# Editing a nanobody against an Rrf2 family regulator

The surface this nanobody covers is a patch of helices, loops and a little strand, where hydrophobic side chains lie among polar and charged ones. It belongs to an Rrf2 family transcriptional regulator from Deferribacterales, and the sequence shown may be one domain of that protein.

Target: MAEYITREVDYAIRIVAYLAGKDERIKIDEICKKLYLKRPFVIKIIHKLNKCHILKTYTGKNGGILLAMDVSELSLYDIFQCLGFKTTINICTEKPEHCELNPICNITTFFAGIEKSLVNKLKNAKIKDFIFNDEDLNKM

Starting nanobody: QVQLVETGGGLVQPGGSLRLSCTASGFTYEYYVMTWYRQAPGKQRELVAVIFTGTGTTNYTDSVRGRFTISRDNTKNMVYLQMNSLKPEDTAVYYCNVKGGNSWGQGTQVTVSS

Folding the sequences together gives this model.
Amino acid sequence: MAEYITREVDYAIRIVAYLAGKDERIKIDEICKKLYLKRPFVIKIIHKLNKCHILKTYTGKNGGILLAMDVSELSLYDIFQCLGFKTTINICTEKPEHCELNPICNITTFFAGIEKSLVNKLKNAKIKDFIFNDEDLNKM
Amino acid sequence: QVQLVETGGGLVQPGGSLRLSCTASGFTYEYYVMTWYRQAPGKQRELVAVIFTGTGTTNYTDSVRGRFTISRDNTKNMVYLQMNSLKPEDTAVYYCNVKGGNSWGQGTQVTVSS
């Protein structure tokens, strides 16, 4: 069964939640080691999150990565939006003009309701509630 | 196709204010991260402010925090940048963009000088 959350979204949430517990610049290699993530994917994700100003990146010998947003304000929905992840579950709600069953609006209405509920939960899910640290990761 | 047009630039004295507008077409703000960038002569384009149109969450580069306010009007497909307490170093061409967009408009010139 294919997972709804993409690998990119999953990794981005992990990276942000880890950085949210830090008060100093963190090297990419530490992120990779602590979160068991491949470096090429981490670099791509950090670049995207930096373009949305969710993270700050600093170059050079004393460089690293910091969370750039308040943990009480940053939501999972903001991360999804930064990565361009669509929260649709059903193709008829995403592309109504391409759906063969478009005239059967009860099905589309049902999935639109579920998608609205999902969006509301994601908007209310703040990073402060998902912060974890090295001790948590060592128990994995 | 996303089309973005910047307006509202001008010449202003230090300490003054300007409000930039970004008129947008071809998308809904609830799915996009909308940004303001600026580019001073001889410098690279830099991020100024971001708004997450789905939540209204905002962020700013350190040099403008507390002076600039990004906002949205989803009913008009507009994003605004209110710039207060302007300084000579804010002089630049200002651009709006959507994350993932490949097109840039002409921008709007902001000049802060006495």

Nothing here is measured at the bench: structures and outcomes alike are computed. Numbering runs sequentially along each chain, without an antibody scheme. Each trial edits the template, meaning the best design so far, and is compared with it.

## Trial 1: V50L

Q: What does V50L, a longer hydrophobic side chain in CDR2, do?

A: Predicted binding is weaker. The binder's V50 rests against the target's C52 and H53, whereas the leucine variant has no reliably placed complex. The space may be too tight for leucine, and valine stays.

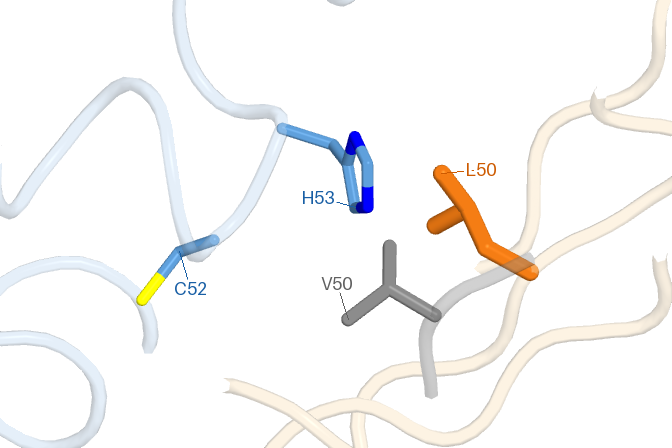
V50L is shown with the old side chain in gray, the new one in orange, and target residues C52 and H53 in blue. These views use one predicted model apiece and draw its polar contacts as dashes; the text goes by what most predictions agree on, which may be fewer bonds.

## Trial 2: N59H

Q: How does N59H, which puts a polar ring in CDR2, fare?

A: It comes out about level in the prediction, so the template is unchanged. The binder's N59 hydrogen-bonds to the backbone of target H53 and A68 and lies against H53 and M69. Histidine only grazes A68 and M69. Elsewhere, binder Y31 settles against target Q81 and binder Y37 hydrogen-bonds to target H53, perhaps offsetting the loss.

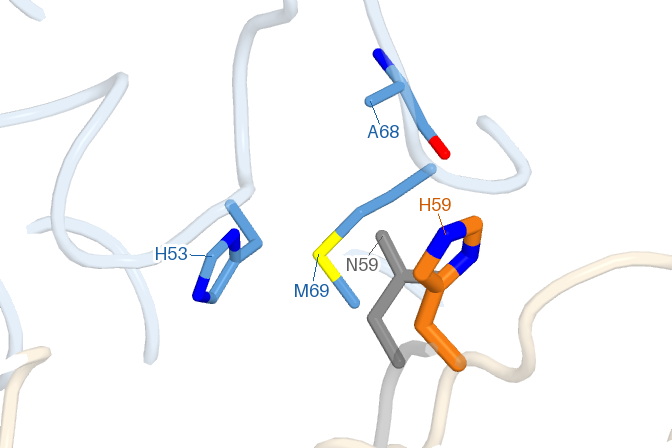
N59H is shown with target residues H53, A68 and M69.

## Trial 3: T55V

Q: What follows when T55V trades a CDR2 hydroxyl for a methyl group?

A: The variant is a poorer predicted binder. The binder's T55 nestles among target Y77, D78 and K123 and hydrogen-bonds to D78. Valine has nearly the same shape yet gives no dependable pose, which suggests that the hydroxyl matters.

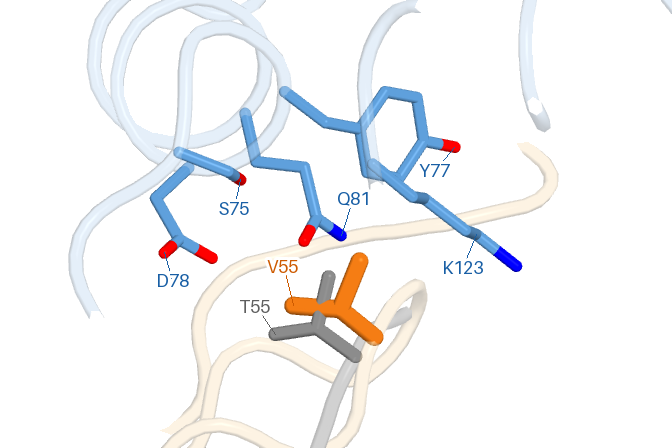
T55V is shown with target residues including Y77, D78 and K123.

## Trial 4: N59I

Q: How does the hydrophobic CDR2 edit N59I compare?

A: It comes out behind in the prediction, and its placement on the target is uncertain. An isoleucine side chain cannot replace asparagine's hydrogen bonds to the backbone of target H53 and A68, probably leaving those groups without a partner.

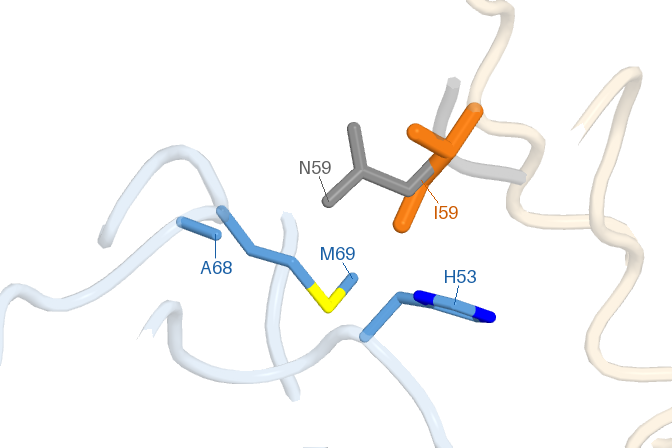
N59I appears beside target residues H53, A68 and M69.

## Trial 5: G54Q

Q: What happens when G54Q adds a side chain in CDR2?

A: Predicted binding weakens. The binder's G54 uses its backbone to hydrogen-bond to target Q81 and K123, and with glutamine no convincing complex emerges. Glycine may permit a close approach or a backbone bend that other residues resist.

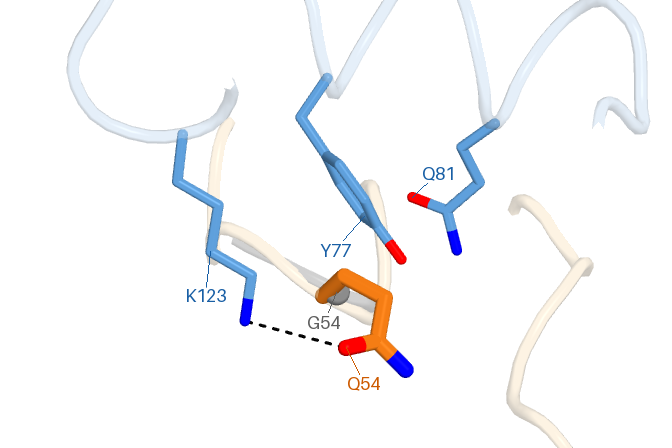
G54Q is shown with target residues Y77, Q81 and K123.

## Trial 6: Y29F

Q: Does Y29F, which removes a hydroxyl in CDR1, make a difference?

A: Predicted binding is about the same, and the template keeps tyrosine. Neither ring holds a lasting contact with the target, which may explain the tolerance. Binder T53 gains a hydrogen bond to target Q81 and binder K99 meets target K51, without a clear benefit.

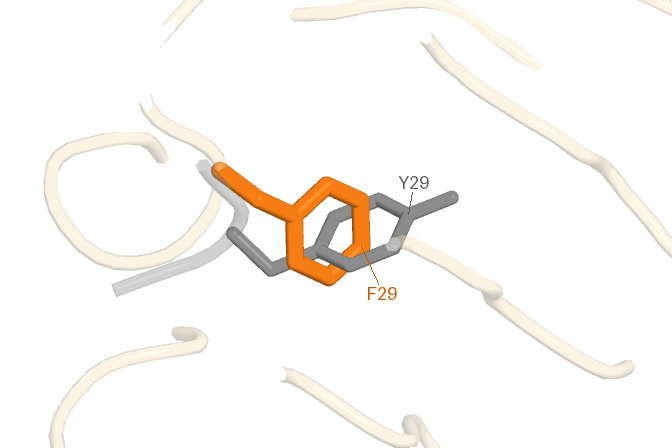
Y29F is shown with no target residue near enough to draw.

## Trial 7: T55K

Q: What comes of placing a positive charge in CDR2 with T55K?

A: The design falls behind in the prediction and has no well-defined pose. Lysine could in principle pair with target D78, but it is much longer than the threonine that hydrogen-bonds there. As with valine, losing a compact, well-placed hydroxyl is a plausible cause.

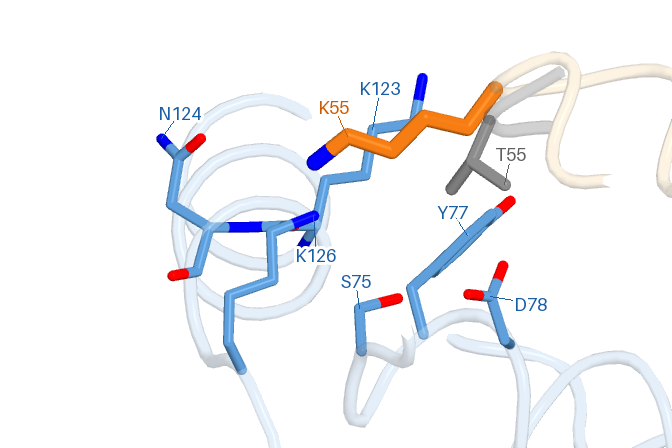
T55K is laid onto the earlier design's pose, with target residues including Y77, D78 and K123.

## Trial 8: G54Y

Q: How does CDR2 respond to the aromatic ring of G54Y?

A: The result is a poorer predicted binder. Glycine's backbone bonds to target Q81 and K123 give way to an uncertain arrangement. Tyrosine and glutamine differ chemically, so their shared outcome points toward the loss of glycine itself.

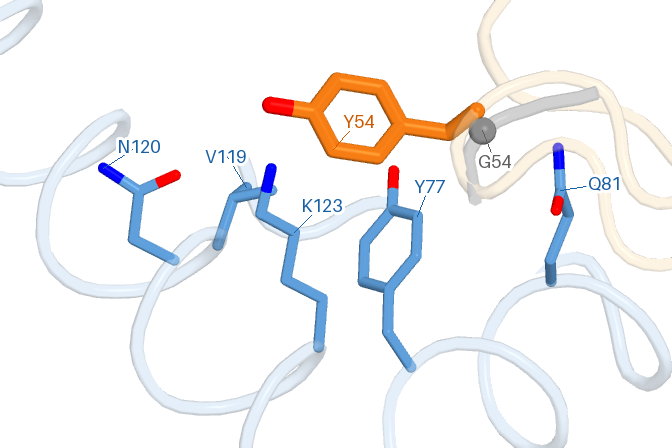
G54Y is shown with target residues including Y77, Q81 and K123.

## Trial 9: G54S

Q: And what of G54S, a much smaller side chain at that position?

A: Predicted binding is weaker here too, again without a trustworthy pose. Even serine may disturb the backbone geometry that lets glycine reach target Q81 and K123. The starting design remains the template.

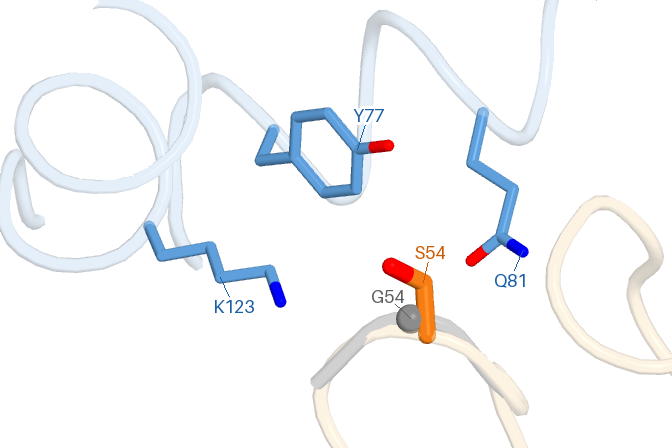
G54S appears beside target residues Y77, Q81 and K123.

## Trial 10: E30D

Q: What does E30D do by shortening an acidic side chain in CDR1?

A: It comes out behind in the prediction. The binder's E30 only brushes target Q81, yet the aspartate variant cannot be placed reliably. So faint a contact does not explain the result.

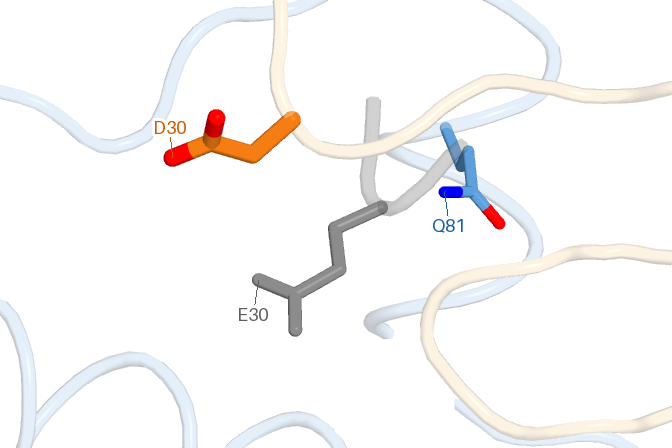
E30D is laid onto the earlier design's pose, with target residue Q81.

## Trial 11: G100D

Q: What happens when G100D brings an acid into CDR3?

A: Predicted binding is stronger, and this design becomes the template. The binder's G100 has no persistent target contact, while aspartate just reaches target K51. Attraction between opposite charges may help, but the contact is too marginal to settle the reason.

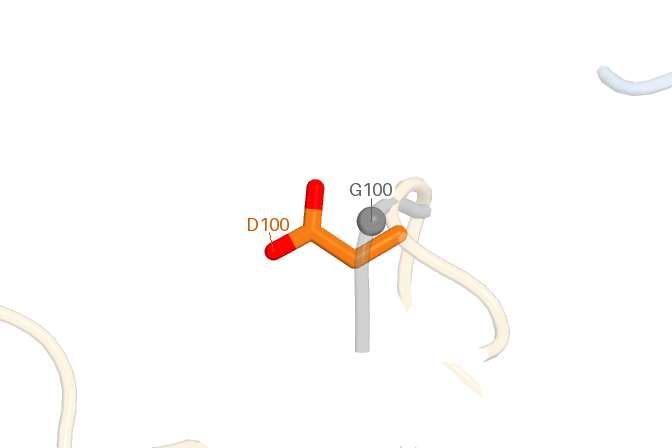
G100D is shown with no target residue near enough to draw.

## Trial 12: Y31D

Q: How does Y31D, exchanging a CDR1 ring for an acid, fare?

A: It gives a better predicted binder and joins G100D in the template. The binder's Y31 merely skims target Y77 and Q81. Aspartate sits against Y77, hydrogen-bonds to it and forms a salt bridge with target K123. These well-matched polar contacts appear to outweigh the lost packing of binder V33 against target C52.

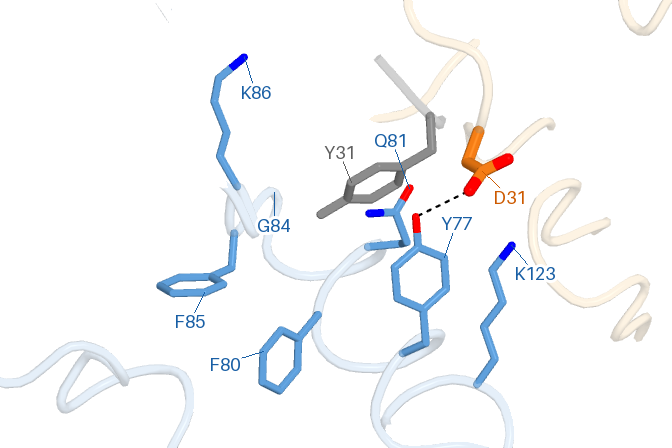
Y31D is shown with target residues including Y77, Q81 and K123.

## Trial 13: N59S

Q: What is the effect of N59S, a smaller polar residue in CDR2?

A: It comes out ahead in the prediction and is carried forward. Serine keeps the hydrogen bond to the backbone of target H53 and the packing against H53 and M69. It loses the backbone bond to target A68 but gains one to the H53 side chain, so a short hydroxyl seems to fit well. Binder R65 also comes close to target K56, a potentially repulsive pairing.

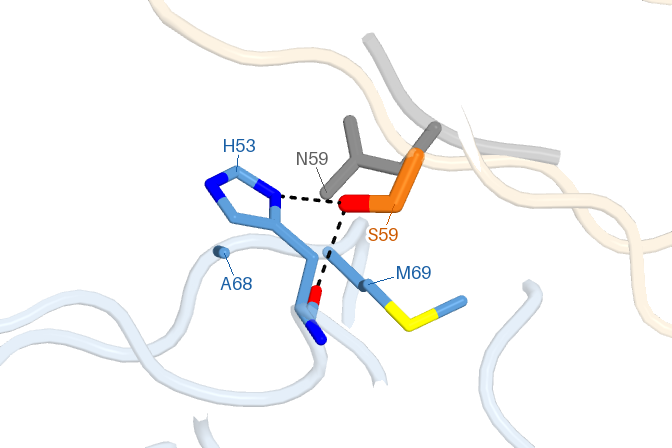
N59S is shown with target residues H53, A68 and M69.

## Trial 14: T57S

Q: What follows when T57S removes a methyl group in CDR2?

A: Predicted binding strengthens, and the template takes up the edit. Both side chains hydrogen-bond to target D78, but serine exchanges packing against target M69 for contact with E73, including a hydrogen bond to its backbone. The backbone of binder T58 also bonds to E73, and binder S59 gains a bond to the backbone of target A68. Dropping the methyl may let this stretch settle closer.

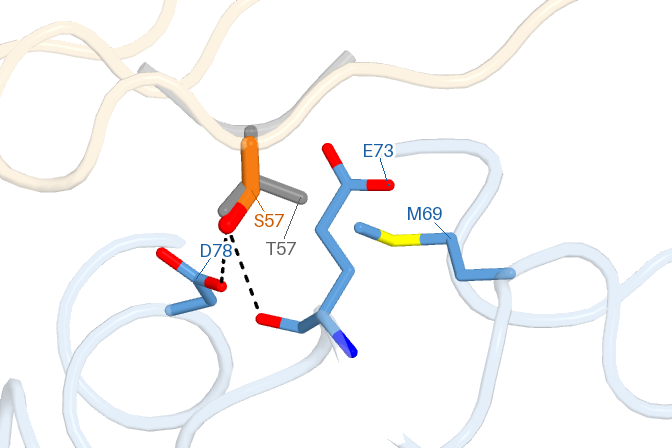
T57S is shown with target residues M69, E73 and D78.

## Trial 15: D31Y

Q: How does D31Y, restoring the original CDR1 residue, compare with this template?

A: It is a far poorer predicted binder, so aspartate stays. The contacts with target Y77 and the salt bridge to K123 give way to a backbone hydrogen bond to target Q81. Binder F52 loses target C52, and binder S59 loses its bond to the side chain of target H53. Binder V50 regains H53 and binder R65 leaves target K56, evidently too little compensation. Aspartate may help seat the wider interface.

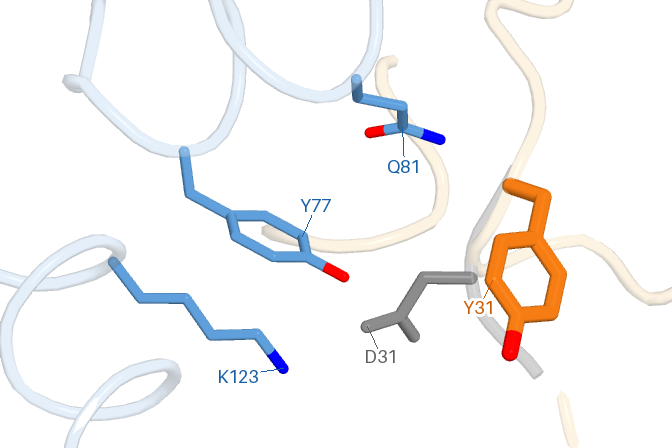
D31Y is shown with target residues Y77, Q81 and K123.

## Trial 16: G54S

Q: What does G54S do now that its CDR2 surroundings have changed?

A: Predicted binding is weaker, and glycine is retained. Serine leans on target Y77 but gives up glycine's backbone bond to target K123. Binder D31 also loses its salt bridge to K123, and binder K99 parts from target L83, although binder D100 gains a salt bridge with target K51. Disruption around K123 is a likely cost.

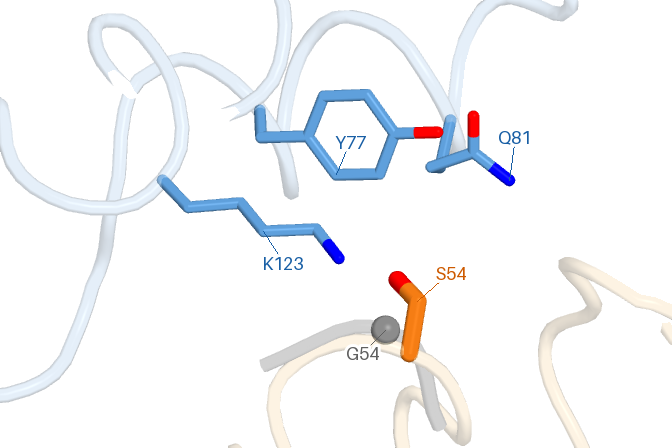
G54S is shown with target residues Y77, Q81 and K123.

## The final design

The best design comes from trial 14 and carries Y31D+T57S+N59S+G100D. Its predicted binding is far stronger than that of the starting nanobody, and its interface is modelled with confidence.

Final nanobody: QVQLVETGGGLVQPGGSLRLSCTASGFTYEDYVMTWYRQAPGKQRELVAVIFTGTGSTSYTDSVRGRFTISRDNTKNMVYLQMNSLKPEDTAVYYCNVKDGNSWGQGTQVTVSS

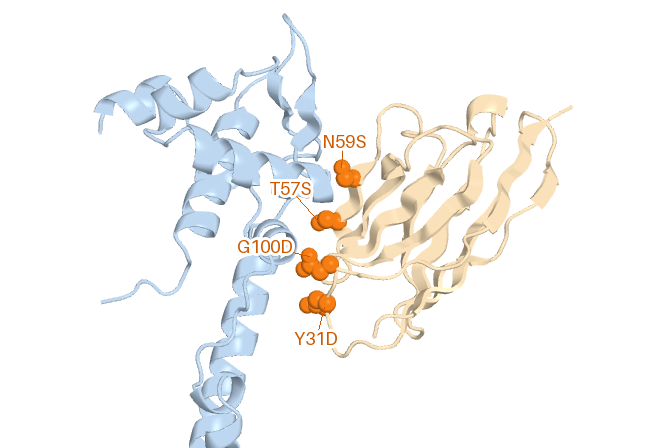
The whole final complex shows the target in pale blue and the binder in pale orange, with side chains that differ from the start as orange spheres.

## What this target wants

The predictions favor an interface built around CDR2. The binder's hydrophobic V50 and F52 cover target C52, with F52 extending to target I54, M69 and D78. Around them, binder V33 meets target Q81, binder L47 meets target H53, binder D62 pairs with target K56, and binder K99 lies against target C52, C82 and L83. Of these, only V50 is tested by an edit.

Small hydroxyl-bearing residues are favored along CDR2: threonine at 55 for target D78, serine at 57 for target E73 and D78, and serine at 59 for target H53 and A68. Target K123 is best served by glycine at binder position 54 and aspartate at 31, which also engages target Y77. Aspartate at binder position 100 and glutamate at 30 are preferred for less clear reasons.

On the binder, the predictions argue against adding a side chain at 54, replacing T55 with valine or lysine, enlarging V50 to leucine, putting isoleucine at 59, or returning to tyrosine at 31.